Side-chain replacements in a minibinder against a DUF2019 domain-containing protein

The target was a DUF2019 domain-containing protein with the sequence: MRQYGIPCTVKRNLSRLSDEALRDLFEHLAIRQGDAWVLGDPETVPRYTKLYFEIVDVVTELQSRPGDQRRVLIPLLEHENWQVRLKTATNVFALVPEQARRTLQWLSETGAAPVFFEAGSFLGAVDDGMYVPT

The starting minibinder had the sequence: NLKRIWEVFERLFLRLYRDILEENARIDYNPESYENMKQQVIDRAKSPEFRAALSAALREAGATPEEIEIALRAFQQQAEILFPIFASQLQ

Computed backbone of the complex, before any changes:
Amino acid sequence: MRQYGIPCTVKRNLSRLSDEALRDLFEHLAIRQGDAWVLGDPETVPRYTKLYFEIVDVVTELQSRPGDQRRVLIPLLEHENWQVRLKTATNVFALVPEQARRTLQWLSETGAAPVFFEAGSFLGAVDDGMYVPT
Amino acid sequence: NLKRIWEVFERLFLRLYRDILEENARIDYNPESYENMKQQVIDRAKSPEFRAALSAALREAGATPEEIEIALRAFQQQAEILFPIFASQLQ
């Protein structure tokens, strides 16, 4: 039996967490994802990718809640940690597109790898119509 | 200049990814085709042709030989971490 490697324990616990607890978890996961980037370290890719999908699970839970509770993430657009700003902006883009775009533009002009490249690539995909955020 | 280097990365990465999507446009997206496309991105980013194109663009943007070497390594790492992001966003 094959799975896409998503830990079942994390998914089971998410439905029992408050919106605020999910926001706090999102913040911690994003910080850890930024810390996982080490140029030339063979463990960077698997660690960064695992954290990407853990963040997806948290955001998906928030989005599935009545009224789209990703709104609790919006204040994190101004977070001191640039990885948190990045993950927030991409995941709340559909909710606050003008504010998220300003954050992503700033990151693409100011950040270091991987942040500036991911931010710029997201904006490019949106602007070209390759991706329509939902 | 960080902005010029960023513009080079974005242009080449998006073109690489679009080329692979266009080359695979007739393939249904399932777990096996996802892994195949991921491997194509990795292989293309490692190709001598792509590395030469990226090196030339970075040199034109003012990067030193040391900066070019670091950028080539970073680009390969970026391509691997960004593929699932693009795949999930484009579905």

All structures, and the effect of every replacement, were inferred from computational predictions rather than measured.

W6->Q, in helix 1 of the binder, was expected to raise affinity for the target. The starting design could not be placed reliably on the target, whereas this variant adopted a defined position, with Q6 against target F116. The bulky indole may have been harder to accommodate there than a slender, flexible glutamine. The variant became the reference, the best design so far and the basis for further replacements.

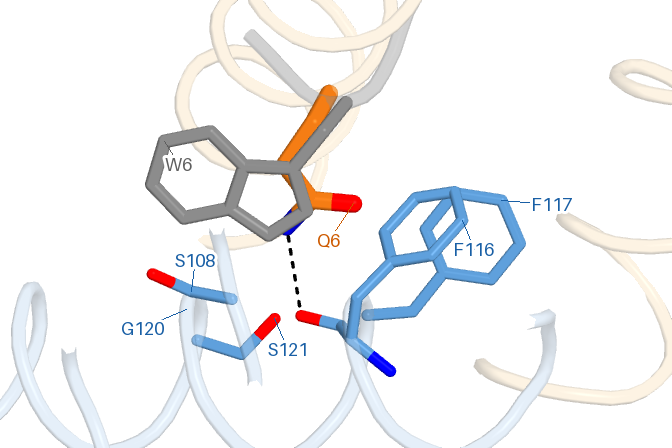
W6->Q near target F116 and F117, with the old side chain in gray, the new one in orange and target residues in blue. In every panel, a dashed line is a polar contact in that particular model; a bond that most other predictions lack is treated as absent in the text.

The R18->Y variant was predicted to bind far worse than the reference and was set aside. Binder R18, in helix 1, had rested against target M130, and with tyrosine no dependable complex emerged. A rigid, neutral ring may be a poor substitute for a flexible, positive side chain near the acidic target D128.

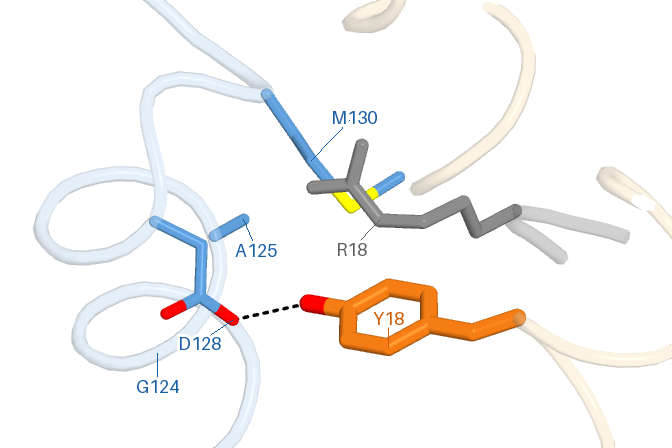
R18->Y beside target G124, A125, D128 and M130.

For F13->I, the prediction was, in short, far worse. The binder's F13 ring had lain against S121 on a target helix, but the isoleucine variant had no well-defined binding position. The shorter, branched side chain perhaps could not cover the same surface, and F13 was retained.

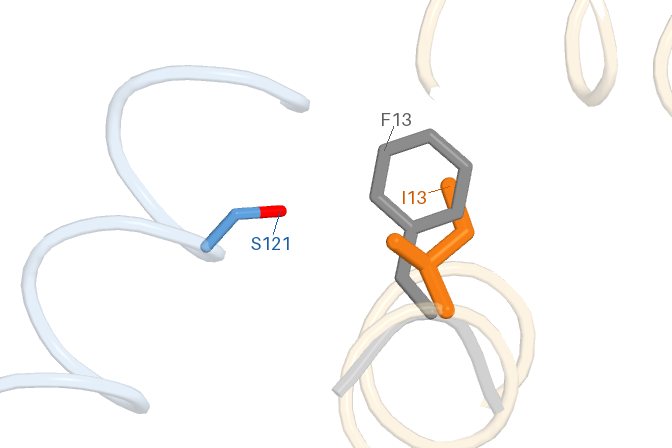
F13->I beside target S121, with the variant superimposed on the reference pose.

With I81->H in helix 4, the reference remained by far the better predicted binder. Binder I81 had nestled among target W37, V45 and Y48, while the variant could not be positioned with confidence. These aromatic and aliphatic neighbours plausibly suited a hydrocarbon side chain better than a polar imidazole.

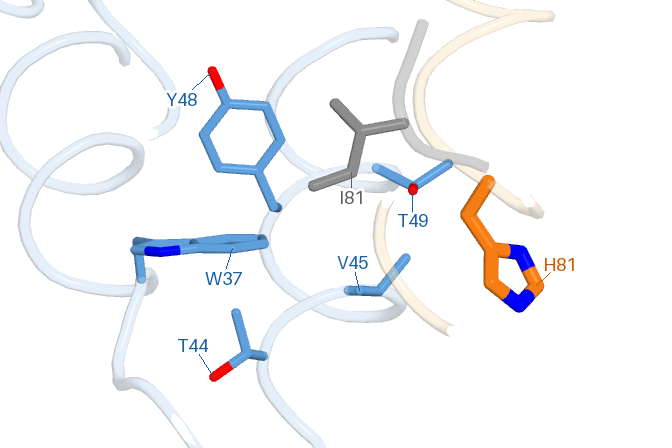
I81->H among target W37, V45 and Y48.

The binder was next changed by Q6->H, and predicted binding was enhanced. Histidine kept the contact that glutamine had made with target F116 and added a hydrogen bond to the backbone of target S108. Elsewhere, binder F9, Y17 and I81 gained contacts with target F116, M130 and P114, respectively, while binder P84 left target Y52 and binder F86 left target M130. A compact ring able both to pack and to hydrogen-bond may explain the gain. This variant became the reference.

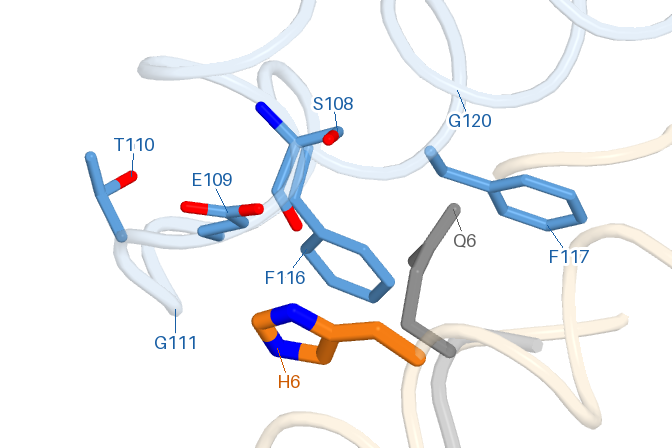
Q6->H near target S108, F116 and F117.

H6->T in the binder was expected to lower affinity. Threonine still met target F116, but the bond to the target S108 backbone disappeared, as did the contact of binder I81 with target P114. Its hydroxyl probably lacked the reach of the imidazole, and histidine was kept.

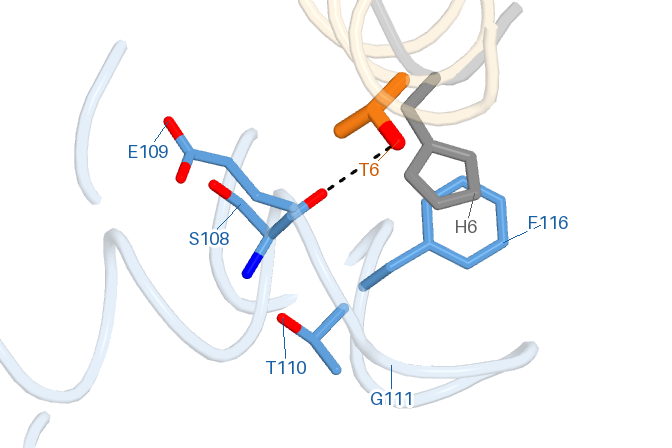
H6->T near target S108 and F116.

The I81->L variant was modelled as binding far worse and was discarded. Binder I81 had contacted target W37, V45, Y48 and P114, yet leucine gave no reliable arrangement of the two proteins. Because these side chains share their size and nonpolar character but branch at different carbons, the site appeared sensitive to shape.

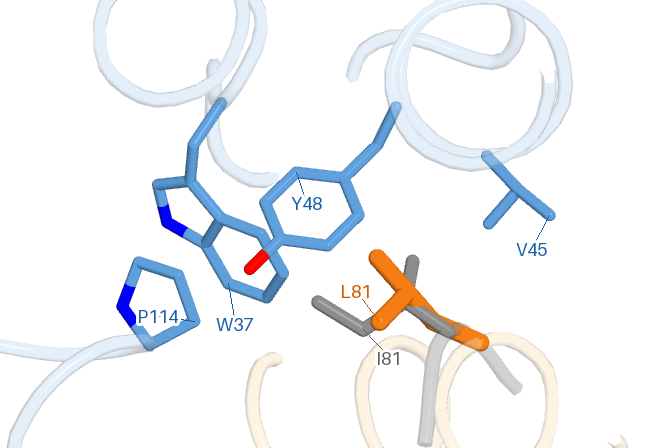
I81->L among target W37, V45, Y48 and P114.

Taken together, R73->Y and A74->V could be summed up as far worse for predicted binding, and neither was kept. In helix 4 of the reference, R73 had only grazed target L39, and A74 had only grazed target W37 and L39. The variant's placement was uncertain, and such marginal contacts did not explain the loss or show which replacement caused it.

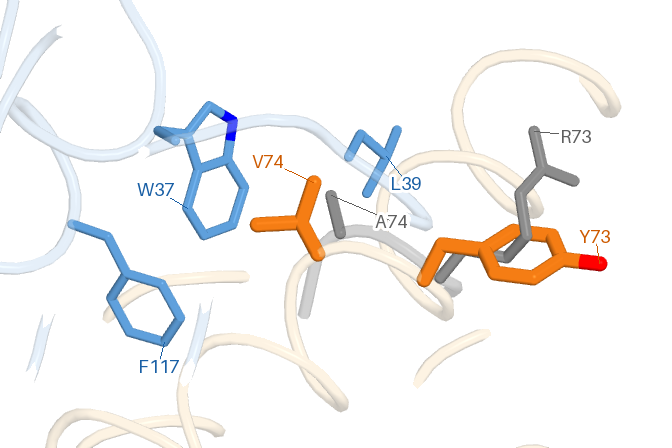
R73->Y and A74->V near target W37, L39 and F117, with the variant superimposed on the reference pose.

After Q77->I, the reference was still much the better binder in the prediction. Binder Q77 had lain against target W37, L39 and T44 and hydrogen-bonded to the backbone of V38 and G40 in a target loop. Isoleucine yielded no trustworthy complex. Its side chain cannot form those bonds, although its branching close to the main chain may also have fitted poorly against the loop.

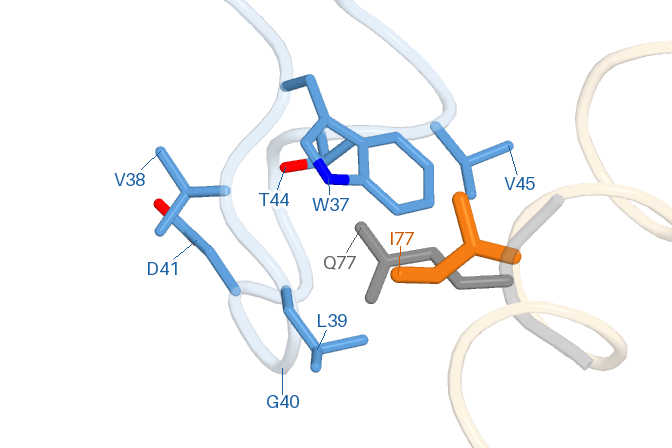
Q77->I beside target W37, V38, L39, G40 and T44, with the variant overlaid on the reference pose.

The binder was then changed by H6->G and Q78->E, and predicted binding was impaired. G6 lost the bond to target S108 and scarcely reached target F116. Like Q78, binder E78 sat against target W37, P114 and F117; it added a hydrogen bond to W37 but brought a negative charge close to target E118. Binder F9 also lost contact with target F116, as did binder Q77 and I81 with target W37. Lost packing, charge repulsion or glycine's low helix propensity could each have contributed, and the pair was dropped.

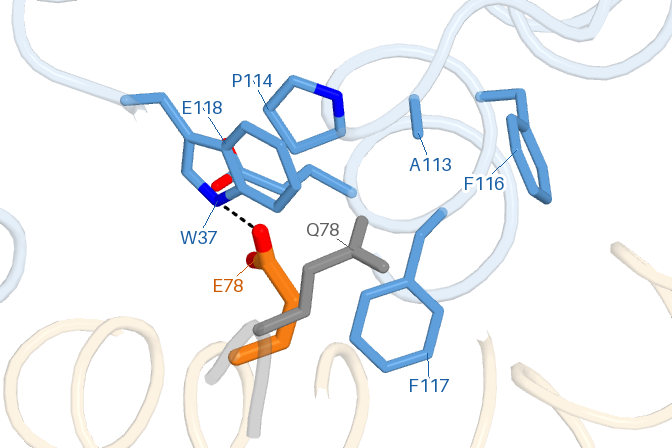
Q78->E among target W37, P114, F117 and E118.

F13->W with R18->F was expected to lower affinity sharply, so the reference stood. Binder F13 had contacted target F117 and S121, while binder R18 had formed a salt bridge with target D128 and leaned on target M130. The variant had no convincing binding position. The effects could not be separated, but both aromatic replacements at position 18 had now accompanied large losses, consistent with a role for the positive charge.

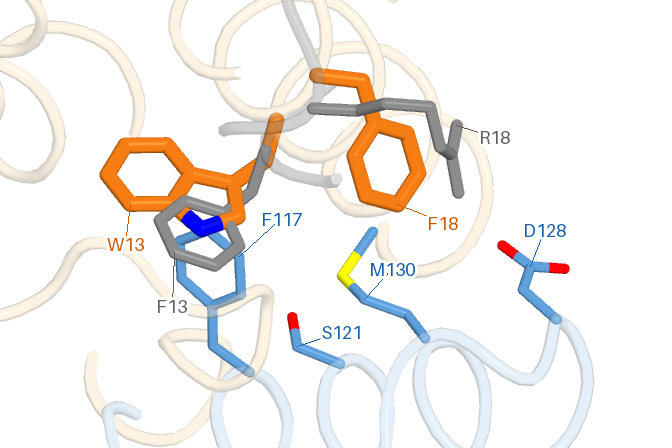
F13->W and R18->F near target F117, S121, D128 and M130, with the variant overlaid on the reference pose.

The I81->S variant probably bound worse, according to the prediction, and was not retained. Serine kept the contact with target Y48 but gave up those with W37, V45 and P114, and binder P84 shifted from target T49 to Y52. The penalty was milder than with histidine or leucine, suggesting that an underfilled site was tolerated better than an ill-fitting side chain.

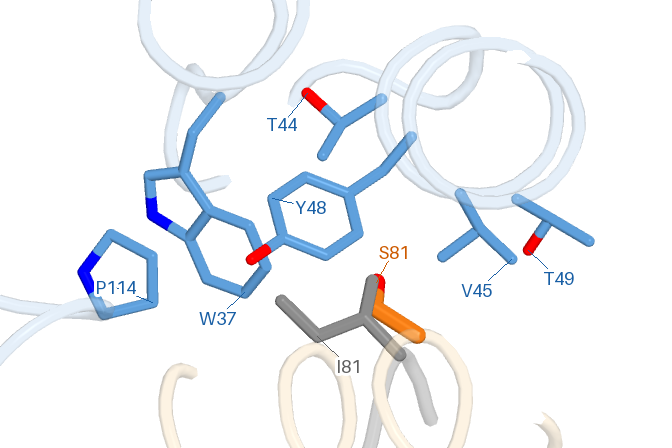
I81->S among target W37, V45, Y48 and P114.

For F9->L with A74->F, the computed verdict was far better, and the variant became the reference. Binder L9 contacted target F116 and F117, as F9 had. Where A74 had merely brushed target W37 and L39, F74 settled against both and extended to A113, P114, F116 and F117. Filling this largely hydrophobic patch was the likeliest source of the gain, although neither replacement was examined alone. The valine tried earlier at position 74 presumably lacked that reach.

Other contacts shifted as well. Binder E10 met target F117, and binder L14 and L21 met target M130, while binder Q77 and Q78 lost their packing against target W37 and P114, respectively. The bond from binder H6 to target S108 also disappeared, so it seemed dispensable in this setting.

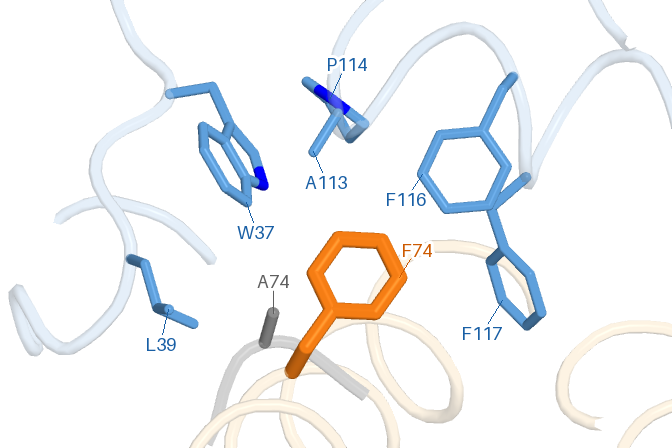
A74->F among target W37, L39, A113, P114, F116 and F117.

With E80->M and I85->V introduced, the reference remained the better predicted binder. Binder M80 touched target V45 as the glutamate had. Binder V85 kept the isoleucine's contact with target Y52 but no longer reached target E118, and binder F75 parted from target F117. The shortening at position 85 offered a plausible cause, though a contribution from M80 could not be excluded.

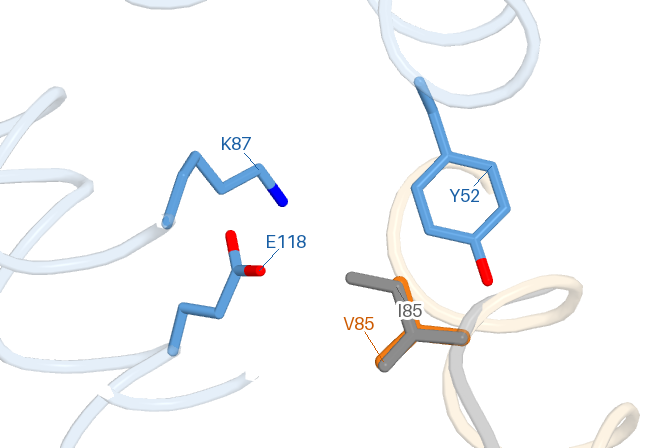
I85->V near target Y52, K87 and E118.

The binder was changed by L21->F and Q77->A, with essentially no net effect on predicted binding, and the reference was kept. F21 rested on target M130 as L21 had. A77 touched target W37 but gave up the glutamine's backbone hydrogen bonds and its contacts with target L39 and T44. Binder I81 and F86 gained contacts with target W37 and Y131, respectively, whereas binder L14 left target M130, binder F74 left target L39, and binder Q78 lost a hydrogen bond to target W37. Unless F21 compensated, the Q77 bonds were not essential here, which suggested that shape had contributed to the earlier loss with isoleucine.

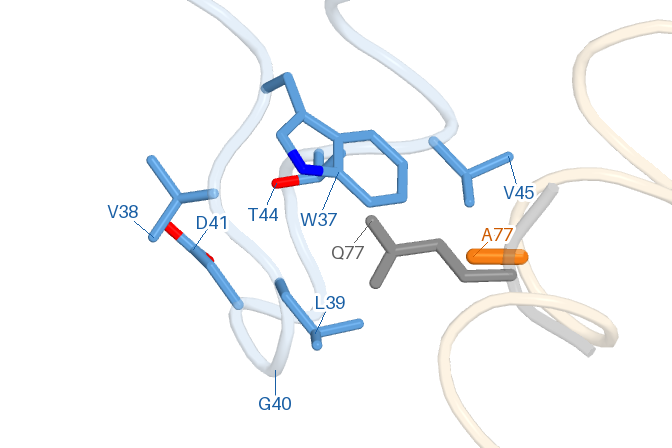
Q77->A beside target W37, V38, L39, G40 and T44.

I81->W in the binder was expected to lower affinity greatly and was rejected. In the reference, I81 lay against target V45 and Y48, and with tryptophan no reliable complex was obtained. The indole was probably too large for the space beside this target helix.

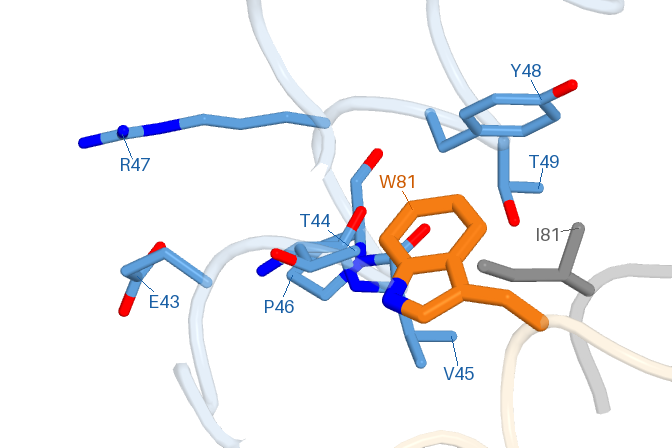
I81->W near target T44, V45, Y48 and T49, with the variant superimposed on the reference pose.

The best design overall differed from the start by W6->H, F9->L and A74->F. It had a confidently modelled interface and was predicted to bind far better than the starting design.

Its sequence was: NLKRIHEVLERLFLRLYRDILEENARIDYNPESYENMKQQVIDRAKSPEFRAALSAALREAGATPEEIEIALRFFQQQAEILFPIFASQLQ

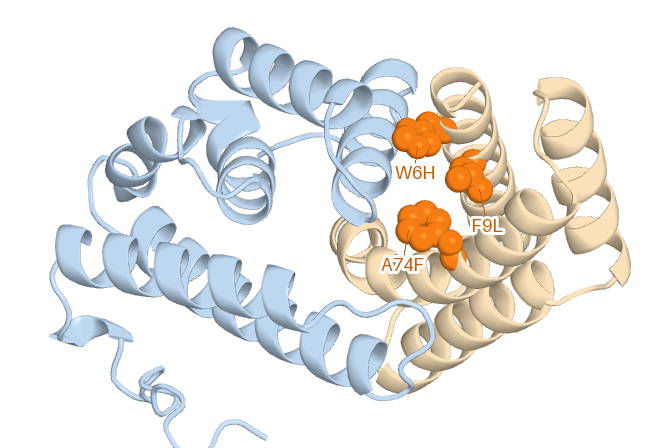
The final complex, with the target in pale blue, the binder in pale orange and side chains that differ from the start as orange spheres.

The predictions favored an interface carried by binder helices 1 and 4. On helix 1, they favored histidine at 6 against target F116, phenylalanine at 13 against target F117 and S121, and arginine at 18 beside target D128 and M130. On helix 4, they favored phenylalanine at 74, spanning the target patch from W37 to F117, although this was seen only together with leucine at 9. Isoleucine at 81, against target V45 and Y48, was the best-supported preference. Glutamine at 77 suited the target loop, with alanine tolerated in one paired variant, and paired variants gave weaker support to glutamine at 78 and isoleucine at 85.

The predictions disfavored tryptophan or very short side chains at binder position 6, isoleucine at 13 or 77, aromatic rings at 18, and histidine, leucine, serine or tryptophan at 81. More tentatively, they argued against a negative charge at 78, close to target E118. Hydrophobicity alone did not appear sufficient, and the favored side chains seemed also to match the local shape of the target.